Designing a minibinder against ribosomal protein S3AE

A tyrosine on one of the target's helices marks this binding site, offering a broad aromatic ring and a hydroxyl group next to a leucine-bearing loop. The target is ribosomal protein S3AE from Pseudomonadota, possibly a single domain of it, and the binder is a helical miniprotein of 94 residues.

Target sequence: MTAPFPIRKECPPGACICERERLLQDIDADLRVLQLTLQEEKRLVERLENLVDLADLERMQARLHAQLGITLRIAPSLNEVRSMRGIGIVVDEQSGLCRKTRQAIPAAIRRSLEQRPEIAYAILNGNDLLRDA

Starting binder: DEELSEEERRRRRRRRREEEEEEEEEDAAERHPFFAGMSLSEMIRWFENILRNAERFIRRNPGSAAAAIIEAIAAKIRRKLRRLRRRRAAEAAA

All structures and binding outcomes here come from computation, and none is a laboratory measurement. Each variant makes substitutions in the parent sequence, meaning the best binder so far, and is compared with it.

1. Is I69F with I70L an upgrade over the parent sequence for binding? Prediction: no, it is a downgrade. Both positions lie in the binder's third helix. Ile69 rests against target Glu118, and the larger Phe69 also reaches target Tyr121 and Ala122. Leu70 keeps Ile70's contacts with target Glu118 and Tyr121 but loses Pro117, while binder Ile73 picks up target Leu130. The added contacts bring no net benefit, perhaps because the new shapes fit the target helix less well.

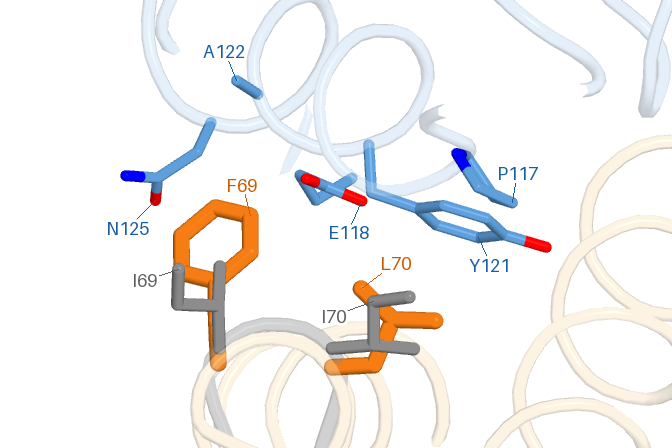
I69F and I70L near target Pro117, Glu118, Tyr121 and Ala122, with old side chains in gray, new ones in orange and target residues in blue. These views use one predicted model apiece and draw its polar contacts as dashes; only those that persist from model to model count as bonds in the text.

2. Would F34Y, E42T, F47H and I70L together be a step backward for this binder? Prediction: yes, binding worsens sharply. The model cannot place this variant reliably. In the parent, loop residue Phe34 lies against target Pro76 and Leu129, and Phe47, in the second helix, meets target Leu130. Making both rings more polar may weaken these greasy contacts, but Ile70 changes too, as does the noncontacting Glu42, so the cause is unresolved.

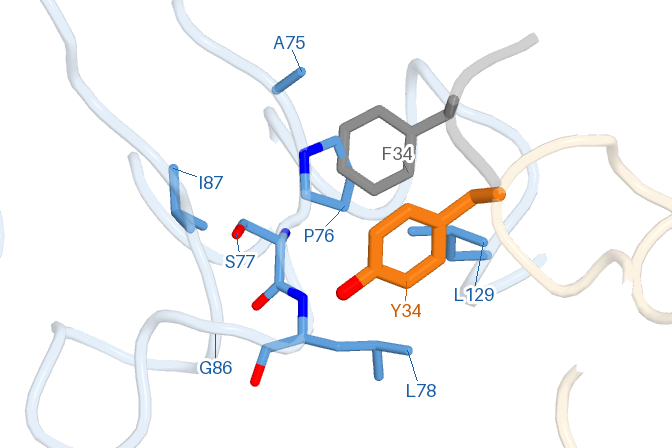
F34Y with target Pro76, Ser77, Leu78 and Leu129.

3. Assuming the variant with F34V and F47E were built, would it beat the parent sequence at binding the target? Prediction: probably not; it would fall far short. No dependable binding arrangement emerges. Valine has much less reach than the binder's Phe34, and glutamate puts a charge where Phe47 meets target Leu130. Either could plausibly undermine the nonpolar contact with the target's Leu129 and Leu130.

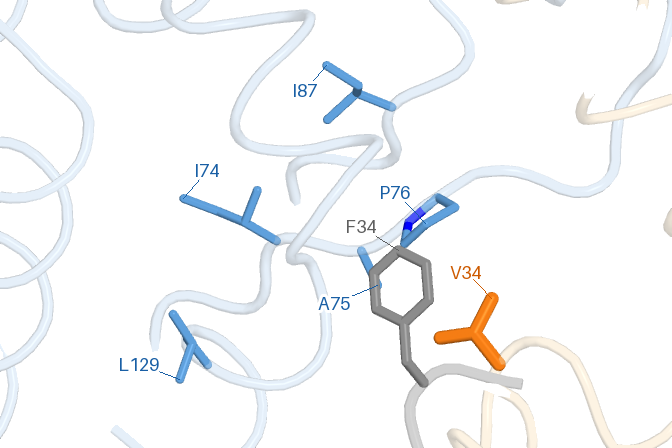
F34V with target Ala75, Pro76, Ile87 and Leu129.

4. Do F34L and W46N make this binder a better binder? Prediction: no, a worse one. Leu34 holds on to target Leu129 but loses Pro76. Trp46, in the binder's second helix, spreads across target Pro76, Leu78, Gly86 and Leu124 and hydrogen-bonds to the backbone of Ser77. Asn46 offers only a hydrogen bond to the backbone of target Leu78, which seems a poor exchange for so much ring surface, although both substitutions may contribute.

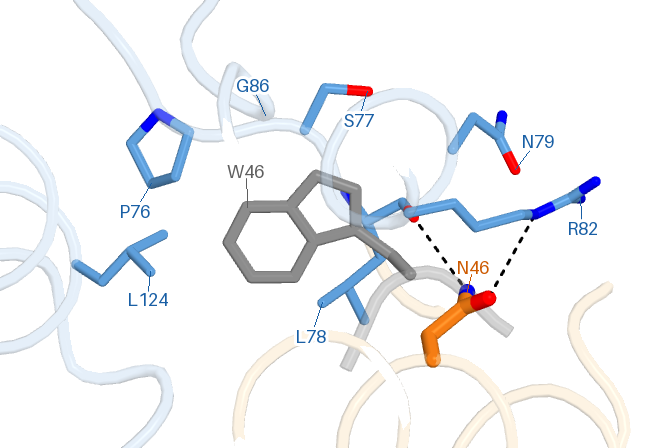
W46N with target Pro76, Ser77, Leu78, Gly86 and Leu124.

5. Can E22L with I70R be regarded as beneficial for engagement of the target? Prediction: no, it is highly detrimental. The modelled complex becomes too uncertain to interpret. Glu22, in the binder's first helix, has no lasting target contact, whereas Ile70 nestles against target Pro117, Glu118 and Tyr121. I70R is therefore the likelier cause: despite the nearby glutamate, a long, charged arginine may be ill suited to such close packing.

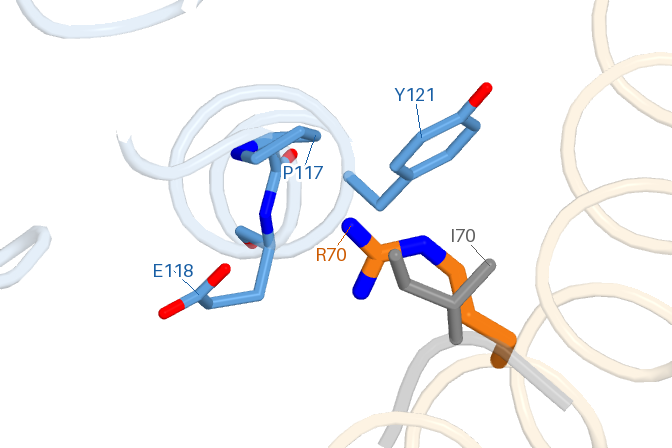
I70R laid onto the parent's pose, with target Pro117, Glu118 and Tyr121.

6. Is K80Q an upgrade over the parent sequence for binding? Prediction: no, it is a downgrade. Lysine and glutamine at this third-helix position both just graze target Leu129 and Arg131, so the contacts do not explain the result. Losing a positive charge near the target's Asp128 and Asp132 is one possible reason.

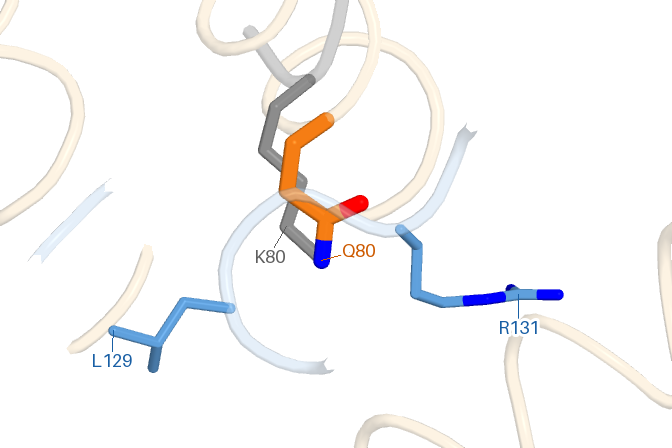
K80Q with target Leu129 and Arg131.

7. Would F47I with A54G be a step backward for this binder? Prediction: yes, a long step backward, with no trustworthy placement on the target. Ala54, in the binder's second helix, sits against target Tyr121 and hydrogen-bonds to it through its own backbone. Glycine removes the methyl group and tends to loosen a helix, while Ile47 removes the ring facing target Leu130. Either loss could be responsible.

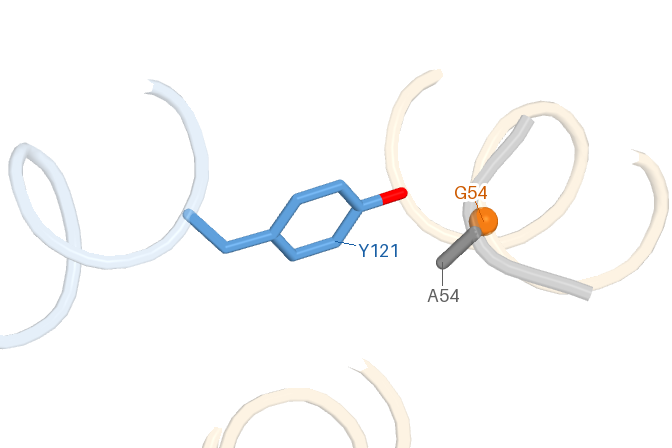
A54G with target Tyr121.

8. Assuming a variant with E22D, F35M, E42Y and K76L were built, would it beat the parent sequence at binding the target? Prediction: probably not; it would fall short. Asp22 stays clear of the target, loop residue Met35 preserves Phe35's contact with target Leu129, and Tyr42 gains one with target Leu78. In the third helix, Leu76 still meets target Leu130 but cannot make Lys76's hydrogen bond to Asn125. The binder also shifts, and its Trp46 loses target Leu78, so several things could account for the decline.

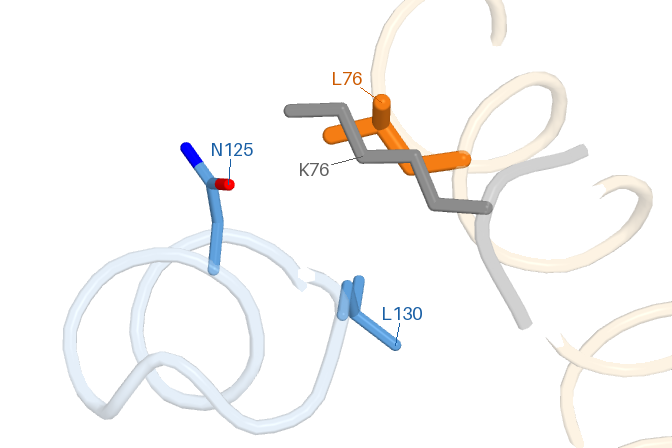
K76L with target Asn125 and Leu130.

9. Do E25K and K76S make this binder a better binder? Prediction: no, a much worse one. The model finds no convincing way to seat it. Serine is probably too short to replace Lys76's hydrogen bond to target Asn125. Meanwhile Glu25, in the binder's first helix, only skims target Arg131, and reversing its charge could add repulsion.

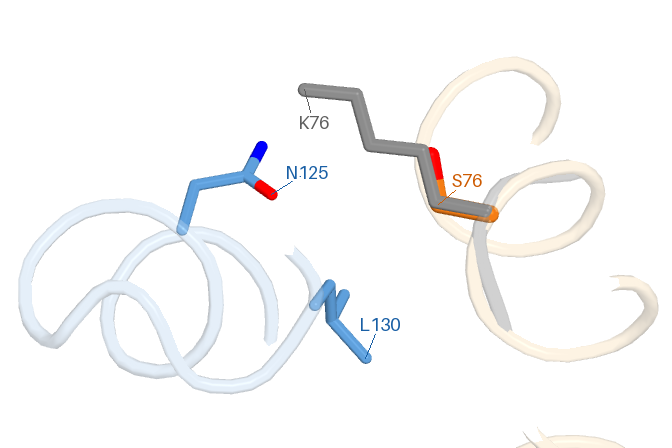
K76S with target Asn125 and Leu130.

10. Can D27S be regarded as beneficial for engagement of the target? Prediction: yes, it is beneficial. Neither aspartate nor serine at this first-helix position makes a persistent target contact, though binder Lys76 now reaches target Ala133. The effect is presumably indirect, perhaps through removing a negative charge or letting the helices settle differently. D27S enters the parent sequence.

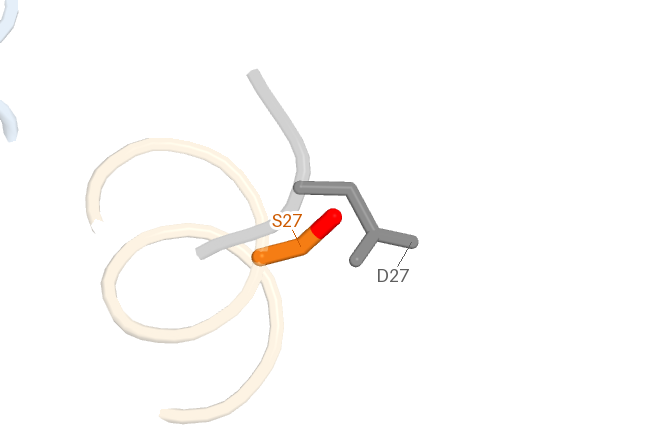
D27S, with no target residue close enough to be drawn.

11. Is K76L an upgrade over the new parent sequence for binding? Prediction: no, it is a severe downgrade. Lys76 hydrogen-bonds to target Asn125 and leans on Ala133. Leu76 gives up both and contacts target Leu130, while binder Ile50 gains target Arg85. Because this substitution stands alone, it shows that the model prefers lysine here, probably for a long, polar reach that nonpolar contact cannot replace.

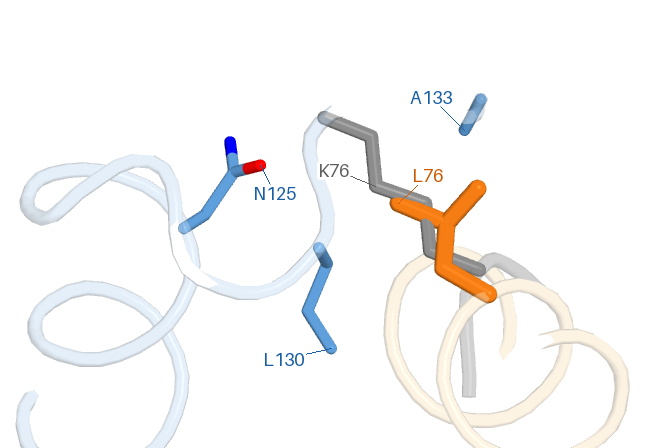
K76L with target Asn125, Leu130 and Ala133.

12. Would A54Y be a step backward for this binder? Prediction: yes, binding worsens greatly, and the binder's position becomes uncertain. Ala54 lies close enough to target Tyr121 for its backbone to make a hydrogen bond, so a bulky ring probably has no room. Taken with the earlier glycine variant, this suggests a place for a small side chain that also supports the helix.

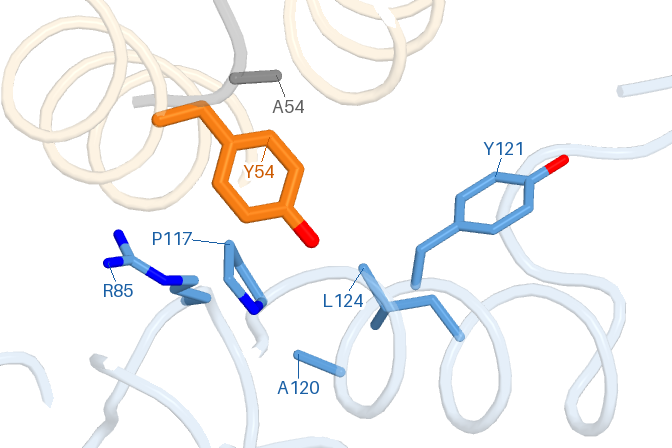
A54Y with target Arg85, Pro117, Tyr121 and Leu124.

13. Assuming the variant with N53P and R79K were built, would it beat the parent sequence at binding the target? Prediction: most likely, yes. In the second helix, Asn53 brushes target Met84 and Tyr121, and Pro53 brushes Arg85 and Tyr121. In the third, Lys79 drops Arg79's contact with target Ala133. Binder Lys76 loses that contact too, and binder Ile50 trades packing against target Tyr121 for Arg85. Proline may usefully reshape the helix, but the contacts give no clear explanation. Both substitutions are carried forward.

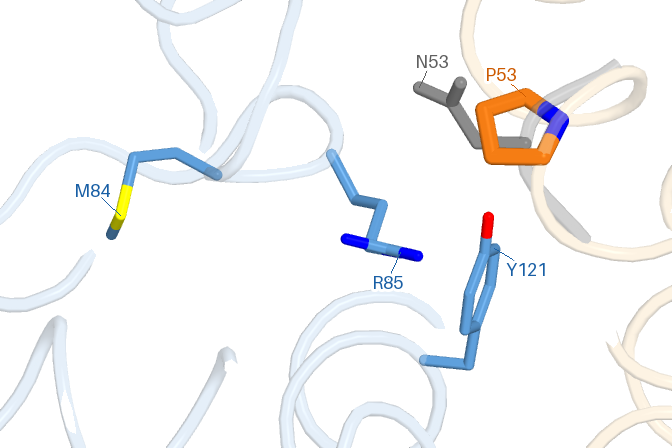
N53P with target Met84, Arg85 and Tyr121.

14. Does A29S make this binder a better binder? Prediction: no, it is about the same. Ala29, in the first helix, has no regular target partner, whereas Ser29 hydrogen-bonds to the backbone of target Leu129 and contacts Arg131. The new bond may merely repay the cost of taking those polar groups out of water. The parent sequence is unchanged.

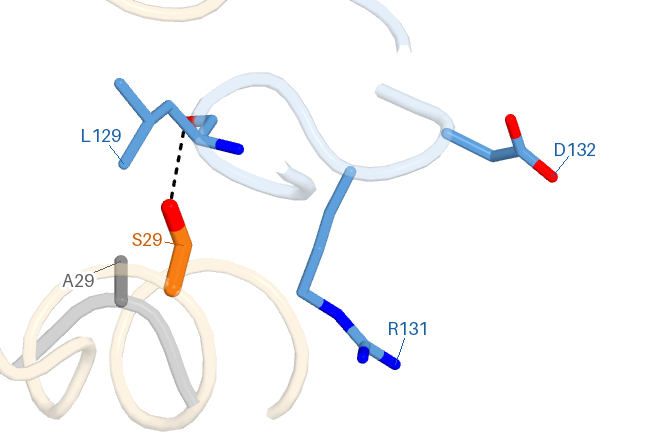
A29S with target Leu129, Arg131 and Asp132.

15. Can the combination of E22G, A29S, F47Y and A72P be regarded as beneficial for engagement of the target? Prediction: yes, it is beneficial. Tyr47 retains Phe47's contact with target Leu130 and adds a hydrogen bond to the backbone of Leu129. Ser29 now only skims target Asp128, and Gly22 and third-helix Pro72 make no consistent contact. Keeping the ring while adding a well-placed hydroxyl is an appealing explanation, but F47Y is never tested alone. All four substitutions join the parent sequence.

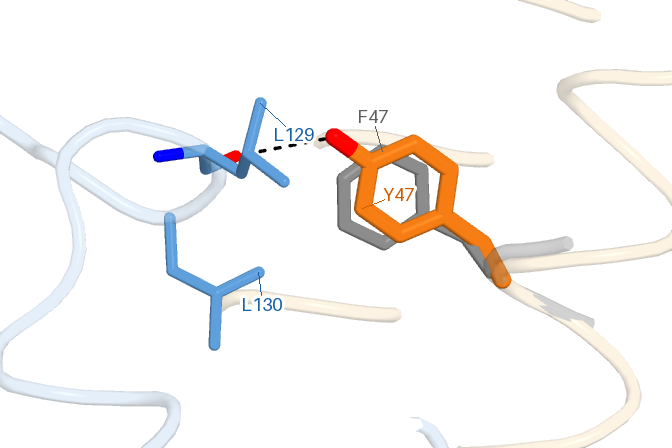
F47Y with target Leu129 and Leu130.

16. Is the set Y47M, I70K, I73V and K76R an upgrade over the parent sequence for binding? Prediction: no, it is a steep downgrade, leaving no credible model of the complex. Met47 lacks the ring and hydroxyl that meet target Leu130 and Leu129, and Lys70 brings charge to the contact with target Pro117, Glu118 and Tyr121. Val73 shortens a side chain lying against target Tyr121 and Asn125, while Arg76 alters the hydrogen-bond partner of that asparagine. Their separate effects are unknown.

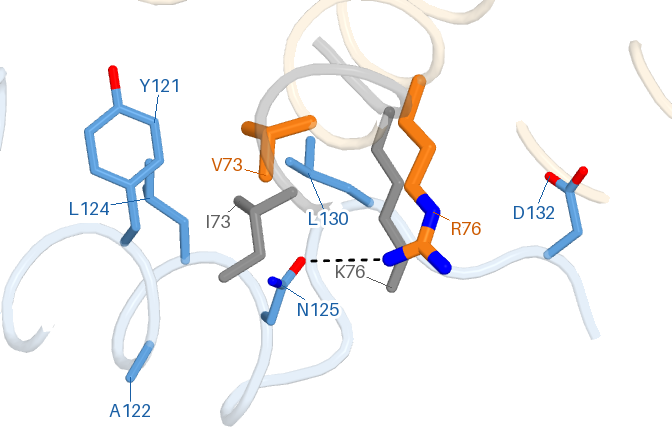
I73V and K76R with target Tyr121, Asn125 and Leu130.

The best design overall is variant 15, which carries E22G, D27S, A29S, F47Y, N53P, A72P and R79K. Its interface is modelled with confidence, and its predicted binding is far better than that of the starting binder.

Final binder: DEELSEEERRRRRRRRREEEEGEEEESASERHPFFAGMSLSEMIRWYENILRPAERFIRRNPGSAAAAIIEPIAAKIRKKLRRLRRRRAAEAAA

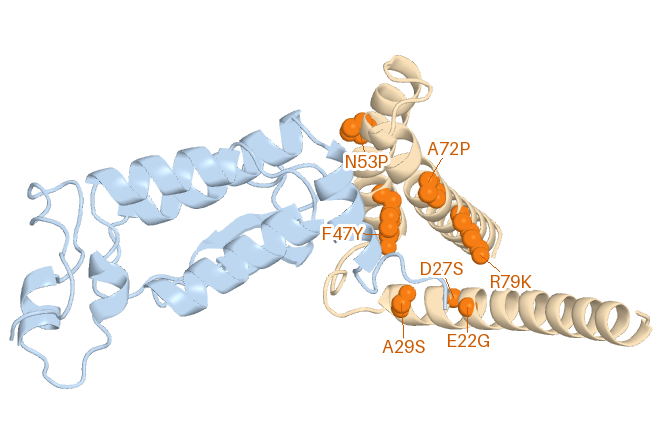
The whole final complex, with the target in pale blue, the binder in pale orange and the side chains that differ from the start as orange spheres.

The predictions favor a close, largely nonpolar fit around target Tyr121 and its neighbors Pro117 and Glu118. The binder supplies this with a small alanine at 54, isoleucines at 50, 69, 70, 73 and 77, and Phe57. On the target's loops, they favor aromatic side chains: binder Phe34 and Trp46 against Pro76, Leu78 and Leu129, and Tyr47 against Leu130, with a hydrogen bond to the backbone of Leu129. Lysine is preferred at binder position 76, facing target Asn125, and over glutamine at 80. Serine is preferred to aspartate at 27, away from the interface.

The clearest things to avoid are bulk at binder position 54 and leucine at 76. Charge at 70 and loss of the rings at 34, 46 or 47 also look unfavorable, although that evidence comes from combined substitutions. An extra contact alone is no reason to expect tighter binding to this target.